# A nanobody against a DUF5615 domain protein

The target is a DUF5615 domain-containing protein from Betaproteobacteria, and the sequence shown may be just one domain of it. The site of interest lies on its helices.

Target sequence: MKILLDQGLPRTLATLLREIGWDVQHVSERGMSKAQDIAIIALAQKEQRMVVTLDADFHAHLAVSEAIGPSVLRIRMEGQKAEHLAPLIINVLSIAKDEINQGAMITLAKGKVHIKLLPISK

Starting nanobody: EVQLVESGGGLVQAGESLRLSCAASGSTSSILLTGWYRQPPGKQREGVAAIFSLGDPYYAESVKGRFAISKANAKNTVYLQMNSLRPEDTAVYYCKVVEESGEYWGQGTQVTVSS

Computed backbone of the complex, before any changes:
């Protein structure tokens, strides 16, 4: 699994997910702590990474561009610590593995998962 | 700061079991994850199993169903139960702890599985 975490997520989340053997980077590890969503999407596309974010704006960017990737997981839970997020992310990505490989927008909210295949419309 | 002491390694025959222990001391309240890694002779270190502070375990595919990771919070100790051992499991096994501010490694314990 190849993942890029945006600046809204704890940096230690990348460390925890790497411990289970996934290729995970946080934007702060790429010198992109202040990068706009478009730049994060472009890097994820180039490196074939999915994006994990708290930010609603990734949906709008994917819809406008009619992109078939990257896959995006949006977490609709604020104030969560890395040790709580890591098991949740692992579970969601296991459940949605096939959709992520195809290209999907995924939303996690309080244990509920919504999956929408890319491309998405406004 | 966290100090780690591994124990339970040794020489066993294929098919036997061993239980490794990783006892943590020092400032252990900030531990997020404890993992086991191994370095086979002449090869790179590889992940074996990990357990999150909340108790969720994860395993490398090569050990699923044979190894079990668990923790005893009252003792600040993480265990690796290794069943159905094979010669390919021969390695130095290292405990690793991840916390908010850093990572800590144990010194390693040798596990040797004879055919």
């Amino acid at each position: 699994m190849k993942i890029l975490l945006d600046q809204g997520l704890p940096r230690t989340l990348a460390t925890l997910l790497r411990e289970i053997g996934w290729d995970v980077q946080h934007v702060s590890e790429r010198g992109m702590s202040k990068a706009q969503d478009i730049a994060i999407i472009a890097l994820a596309q180039k490196e074939q990474r999915m994006v994990v974010t708290l930010d609603a704006d990734f949906h709008a960017h994917l819809a406008v561009s009619e992109a078939i990737g990257p896959s995006v997981l949006r977490i609709r839970m604020e104030g969560q610590k890395a040790e709580h997020l890591a098991p949740l992310i692992i579970n969601v990505l296991s459940i949605a593995k096939d959709e992520i490989n195809q290209g999907a927008m995924i939303t996690l909210a309080k244990g509920k998962v919504h999956i929408k295949l890319l491309p998405i419309s406004k | 700061e966290v100090q780690l002491v591994e124990s339970g390694g040794g020489l066993v025959q294929a098919g036997e079991s061993l239980r490794l222990s990783c006892a943590a001391s020092g400032s252990t309240s900030s531990i997020l994850l404890t993992g086991w890694y191994r370095q086979p002779p002449g090869k790179q270190r590889e992940g074996v199993a990990a357990i999150f502070s909340l108790g969720d375990p994860y395993y490398a595919e090569s050990v699923k169903g044979r190894f079990a990771i668990s923790k005893a919070n009252a003792k600040n100790t993480v265990y690796l139960q290794m069943n159905s051992l094979r010669p390919e499991d021969t390695a130095v096994y290292y405990c690793k702890v991840v916390e908010e501010s850093g990572e800590y490694w144990g010194q390693g314990t040798q596990v040797t599985v004879s055919s």

The site draws on two target stretches, Arg11 to Ile20 and Glu83 to Asn91. Numbering runs sequentially along each chain, not by an antibody scheme. All structures and binding effects here are computed, and none has been tested by experiment.

Every mutation is in the binder. Each mutant is compared with the reference, the best design up to that point.

## The CDR1 and CDR2 loops

Problem: Would Leu33→Asn + Tyr58→Val, in CDR1 and CDR2, change predicted binding relative to the starting design?

Solution: Yes, the mutant is predicted to bind more weakly. Neither design settles into a reliable pose, so contacts cannot explain the difference.

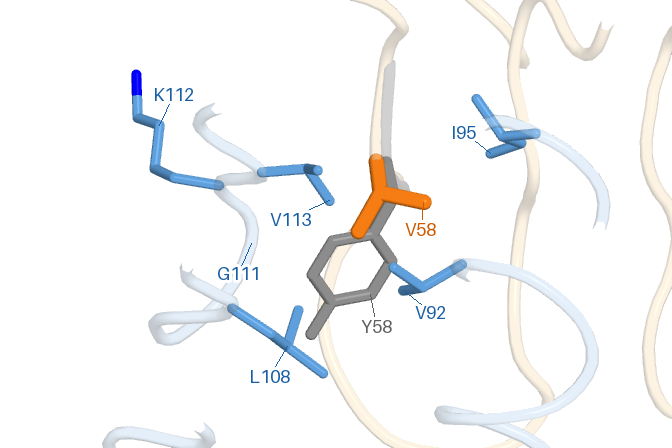
Tyr58→Val near target Val92, Ile95 and Leu108, with the old binder laid onto the new pose (old side chain gray, new orange, target residues blue). In every panel, a dashed line is a polar contact in that particular model; the text counts only contacts that most of the models share.

Problem: If the binder carried Ala50→Ile in CDR2, would predicted binding get stronger?

Solution: Yes, much stronger. A credible pose emerges, with Ile50 against target Glu19 and Ile20. The larger hydrophobic side chain probably fills space that alanine cannot reach. This mutant becomes the reference.

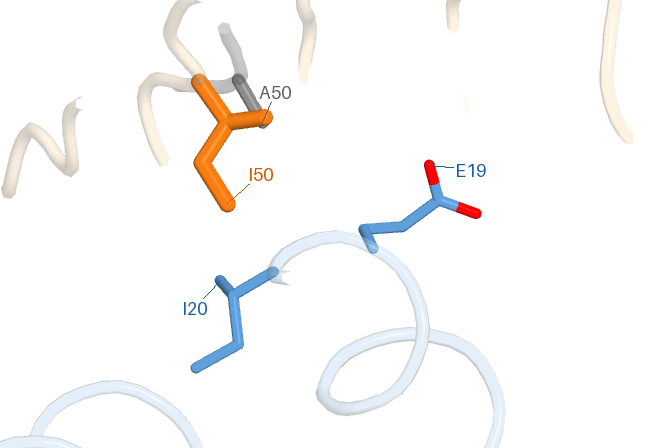
Ala50→Ile with target Glu19 and Ile20.

Problem: Judge Leu32→Ala in CDR1: does predicted binding drop?

Solution: Yes, it drops. Leucine touches target Leu16 and Glu83, while alanine keeps only Leu16. Spanning both helices apparently takes a longer side chain.

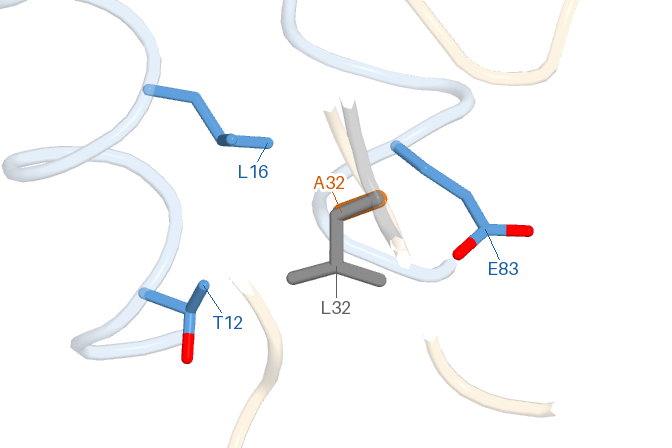
Leu32→Ala with target Thr12, Leu16 and Glu83.

## Around target Glu19

Problem: How should Val98→Ile in CDR3 rank against the reference in predicted binding?

Solution: About level. Isoleucine keeps valine's contact with target Glu19 and adds Thr15, but binder Ile50 loses target Ile20, perhaps cancelling the gain. Valine stays.

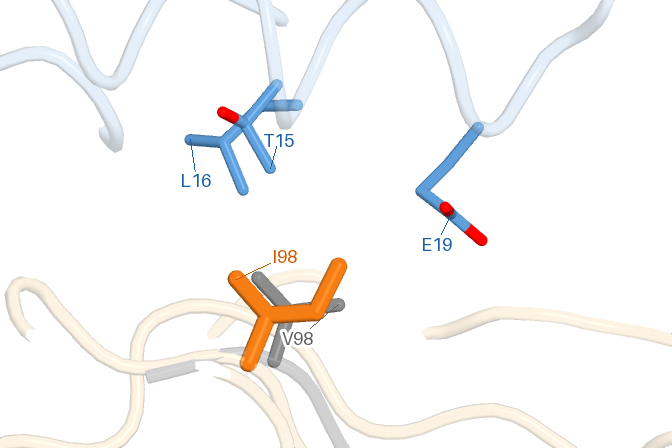
Val98→Ile with target Thr15, Leu16 and Glu19.

Problem: So if I introduce Leu33→His, does predicted binding go down?

Solution: Yes, steeply. Leucine rests against target Leu16 and Glu19; with histidine, no dependable pose remains. A flat, polar ring seems a poor substitute for leucine's branched hydrocarbon.

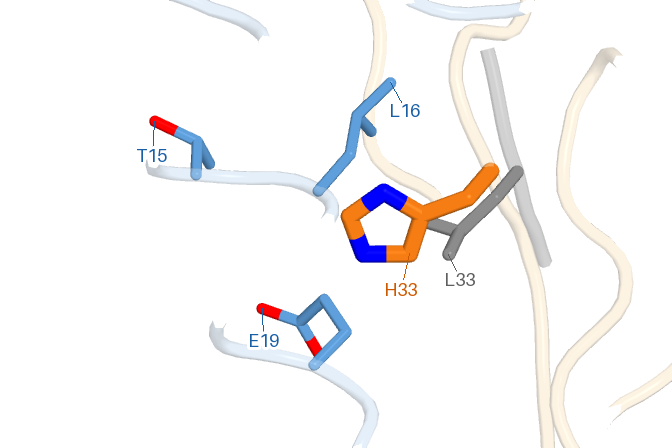
Leu33→His, laid onto the earlier pose, with target Thr15, Leu16 and Glu19.

Problem: Would Pro57→Ala + Val98→Ile make the binder behave any differently?

Solution: Yes, it is predicted to bind more strongly. Ile98 extends from target Glu19 to Thr15 and Leu16, binder Phe52 gains target Leu16, and binder Tyr58 gains a hydrogen bond to target Asn91. Position 57, in CDR2, makes no lasting contact in either design. Since Ile98 alone was neutral, Ala57 probably contributes indirectly, perhaps by freeing the backbone. Both mutations enter the reference.

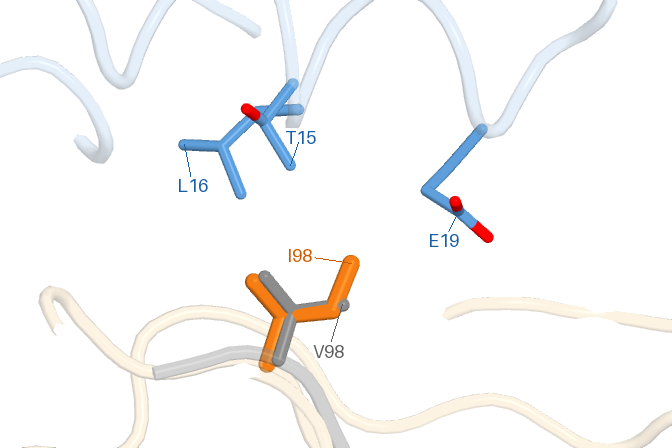
Val98→Ile with target Thr15, Leu16 and Glu19.

Problem: With Ile98→Ser, would predicted binding get stronger?

Solution: No, it would weaken greatly. Isoleucine covers target Thr15, Leu16 and Glu19, whereas the serine mutant has no reliable pose. A small, polar side chain likely offers this patch too little nonpolar surface.

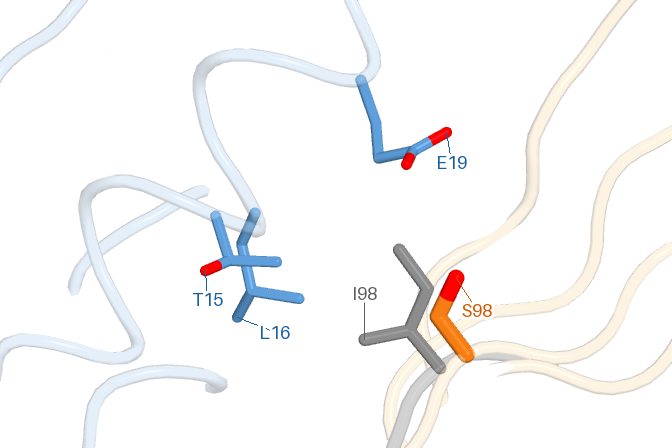
Ile98→Ser with target Thr15, Leu16 and Glu19.

## Side chains facing the two helices

Problem: Judge Leu33→Val + Tyr58→Phe: does predicted binding fall?

Solution: Yes, sharply. The shorter Val33 loses steady contact with target Leu16 and Glu19. Phe58 touches target Pro87, Ile90 and Asn91, but lacks the hydroxyl for tyrosine's hydrogen bonds to Asn91 and the Pro87 backbone. Binder Glu100 also leaves target Thr12. We cannot divide the cost between the mutations.

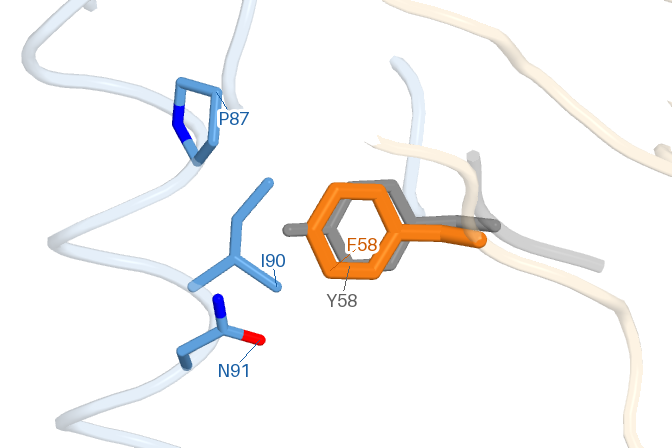
Tyr58→Phe with target Pro87, Ile90 and Asn91.

Problem: Where should Tyr58→Ile rank in predicted binding?

Solution: Below the reference. Isoleucine keeps target Ile90 and reaches Ile20, but both of tyrosine's hydrogen bonds vanish, as do the packing and hydrogen bond between binder Glu100 and target Thr12. Hydrophobic contact alone seems insufficient here.

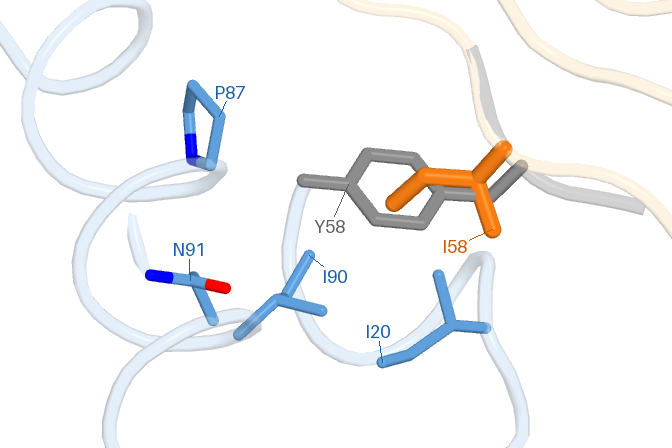
Tyr58→Ile with target Ile20, Pro87, Ile90 and Asn91.

Problem: If I introduce Leu33→Asn by itself, does predicted binding go down?

Solution: Yes, a long way. Asparagine retains target Leu16 but loses Glu19, and binder Glu100 again lets go of target Thr12. Its outline resembles leucine's, so the polar amide is a likely culprit beside hydrophobic Leu16.

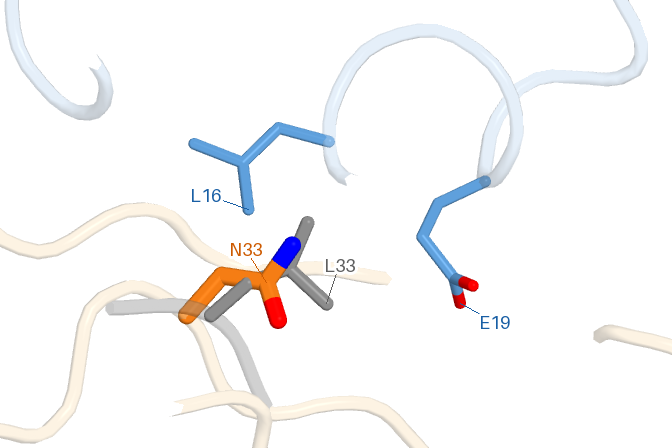
Leu33→Asn with target Leu16 and Glu19.

Problem: Would Phe52→Leu in CDR2 alter predicted binding?

Solution: Yes, it weakens. The ring spans target Leu16, Ala86, Pro87 and Ile90, while leucine reaches only Pro87. Binder Leu54 picks up target Glu83, but binder Tyr58 loses its bond to target Asn91, and binder Glu100 loses target Thr12. The broad ring probably steadies the surrounding interface.

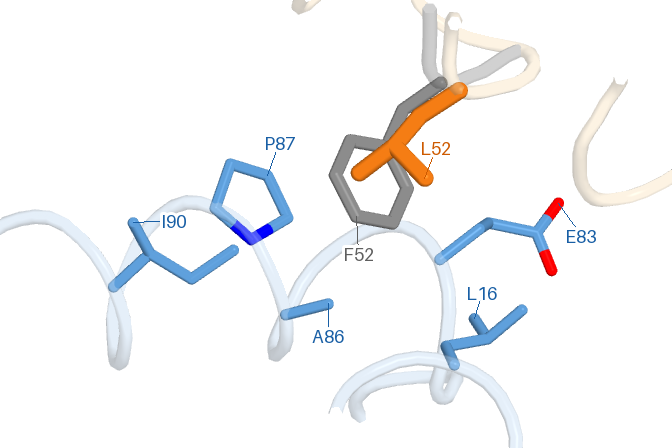
Phe52→Leu with target Leu16, Glu83, Ala86, Pro87 and Ile90.

## The CDR3 and CDR2 loops

Problem: If the binder carried Ile98→Pro, would predicted binding strengthen?

Solution: Yes, it would. Proline keeps only target Glu19, giving up Thr15 and Leu16, and binder Glu100 no longer packs against target Thr12. However, binder Lys96 now leans on target Glu19, and binder Leu54 on target Glu83. Proline's own contacts do not explain the gain; its rigid ring may hold CDR3 in a favorable shape. This is the new reference.

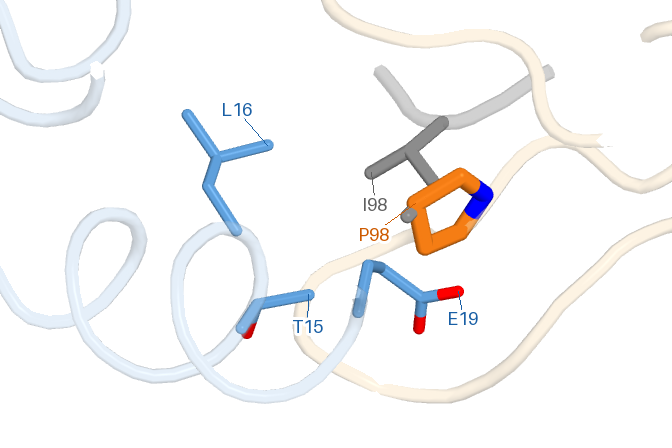
Ile98→Pro with target Thr15, Leu16 and Glu19.

Problem: Judge Phe52→Val: does predicted binding drop?

Solution: Yes, severely. Phenylalanine bridges target Leu16, Ala86, Pro87 and Ile90; with valine, the pose becomes uncertain. As with leucine, a smaller side chain seems unable to fill the space between the helices.

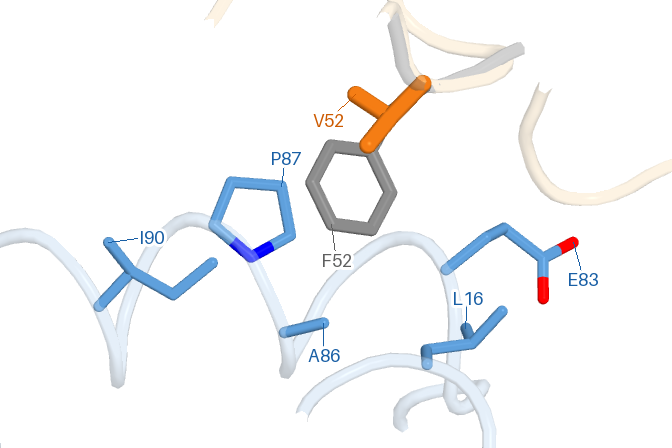
Phe52→Val, laid onto the earlier pose, with target Leu16, Ala86, Pro87 and Ile90.

Problem: How should Leu54→Asn in CDR2 rank in predicted binding?

Solution: Below the reference. Leucine lies against target Glu83 and His84, while asparagine merely grazes Pro87. Even charged and polar residues offer carbon surfaces, which leucine presumably covers better.

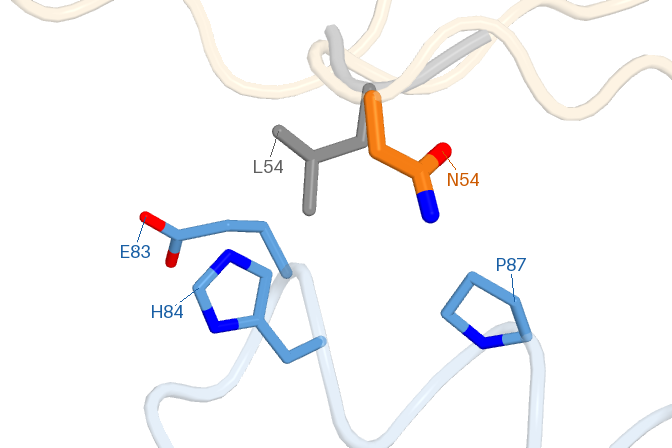
Leu54→Asn with target Glu83, His84 and Pro87.

Problem: So if I introduce Ala57→Ile + Pro98→Val, does predicted binding go down?

Solution: Yes, by a wide margin. Position 57 still makes no lasting contact, and valine touches target Glu19 as proline does. Elsewhere, binder Glu103 comes near that same glutamate, probably causing repulsion, and binder Leu32 loses target Glu83. The loops may have shifted, but neither mutation can be singled out.

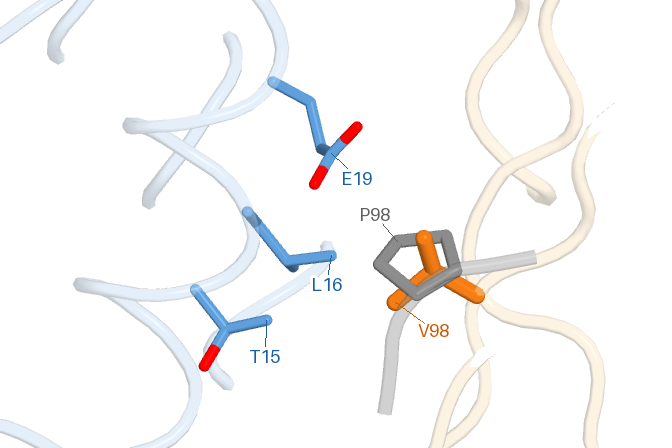
Pro98→Val with target Thr15, Leu16 and Glu19.

## Contacts across the three loops

Problem: Would Leu32→Ala + Tyr58→Val leave the binder binding any differently?

Solution: Yes, it is predicted to bind far more weakly, and has no trustworthy pose. In the reference, Leu32 touches target Leu16 and Glu83, while Tyr58 meets target Ile90 and hydrogen-bonds to Asn91. Ala32 alone was harmful earlier, and shortening both side chains plausibly removes two supports.

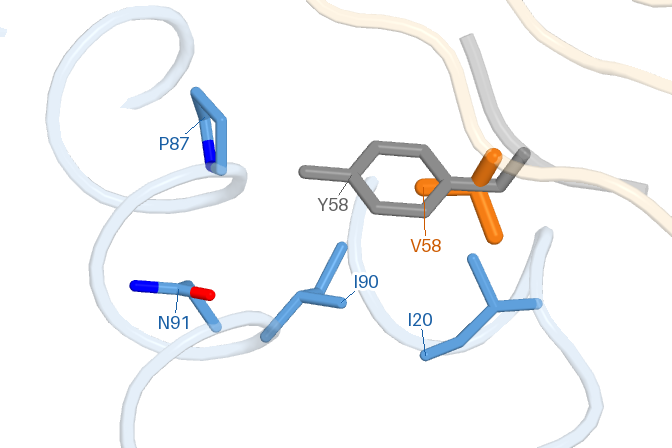
Tyr58→Val with target Ile20, Pro87, Ile90 and Asn91.

Problem: With Tyr58→Glu + Lys96→Leu, would predicted binding get stronger?

Solution: No, it would weaken drastically, leaving no reliable pose. Glutamate puts a charge where tyrosine's ring meets target Ile90. In CDR3, leucine cannot reproduce lysine's salt bridge to target Glu19. Either change, or both, could be responsible.

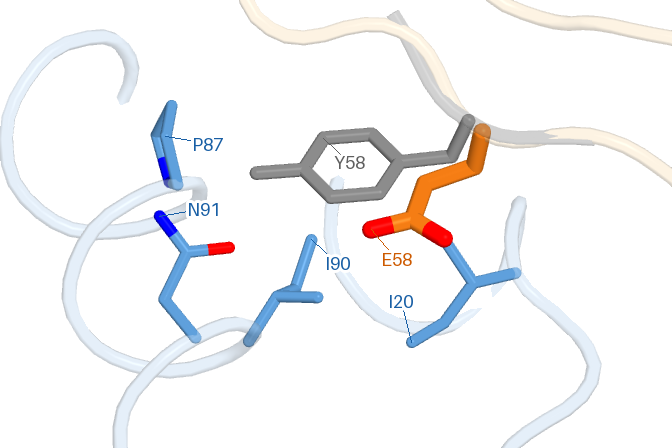
Tyr58→Glu, laid onto the earlier pose, with target Ile20, Pro87, Ile90 and Asn91.

Problem: Judge Leu33→Trp: does predicted binding drop?

Solution: Yes, heavily. Leucine fits against target Leu16 and Glu19, but tryptophan yields no convincing pose, perhaps because it is too bulky. With the other substitutions here, this suggests that shape matters alongside hydrophobicity.

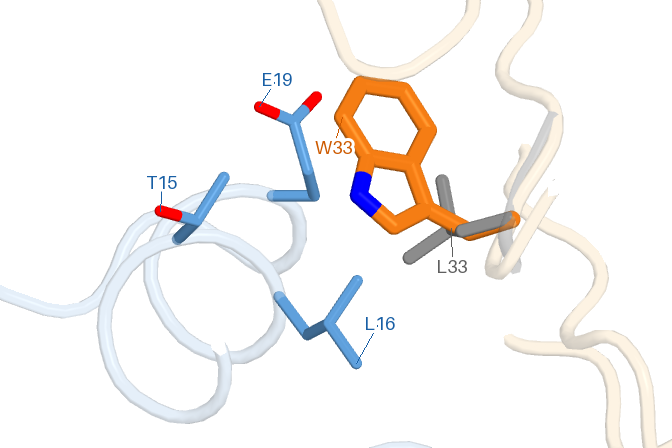
Leu33→Trp, laid onto the earlier pose, with target Thr15, Leu16 and Glu19.

## The whole interface

The best design carries Ala50→Ile + Pro57→Ala + Val98→Pro. It is predicted to bind far better than the start, with a confidently modelled interface.

Final nanobody: EVQLVESGGGLVQAGESLRLSCAASGSTSSILLTGWYRQPPGKQREGVAIIFSLGDAYYAESVKGRFAISKANAKNTVYLQMNSLRPEDTAVYYCKVPEESGEYWGQGTQVTVSS

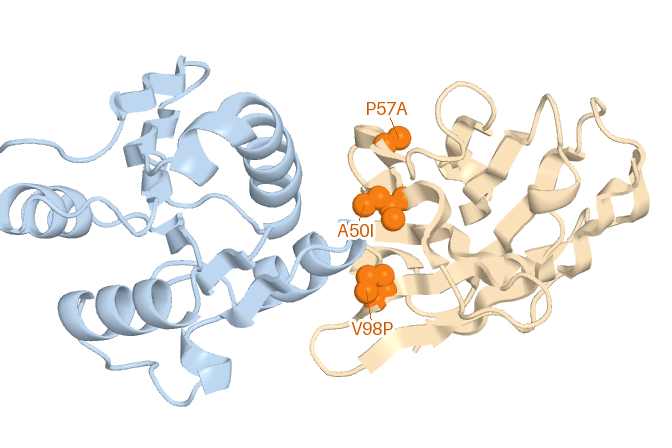
The final complex, target pale blue and binder pale orange, with side chains that differ from the start as orange spheres.

What does this target want? The predictions favor well-fitted hydrophobic side chains across both helices: binder Ile50 on target Glu19 and Ile20, binder Leu32 and Leu33 around target Leu16, and binder Leu54 on target Glu83 and His84. Position 52 calls for a broad ring joining the helices, and position 58 for tyrosine, which combines packing on target Ile90 with a hydrogen bond to Asn91.

In the model, target Glu19 also receives a salt bridge from binder Lys96 and a hydrogen bond from binder framework Tyr37, though neither is tested in isolation. Proline at binder position 98, with alanine at 57, is the favored pairing, possibly for loop shape.

The predictions argue against shrinking binder positions 32 and 52, placing polar side chains at 33, 54 or 98, crowding 33 with a large ring, or giving up Tyr58. More tentatively, they favor keeping negative charge away from target Glu19.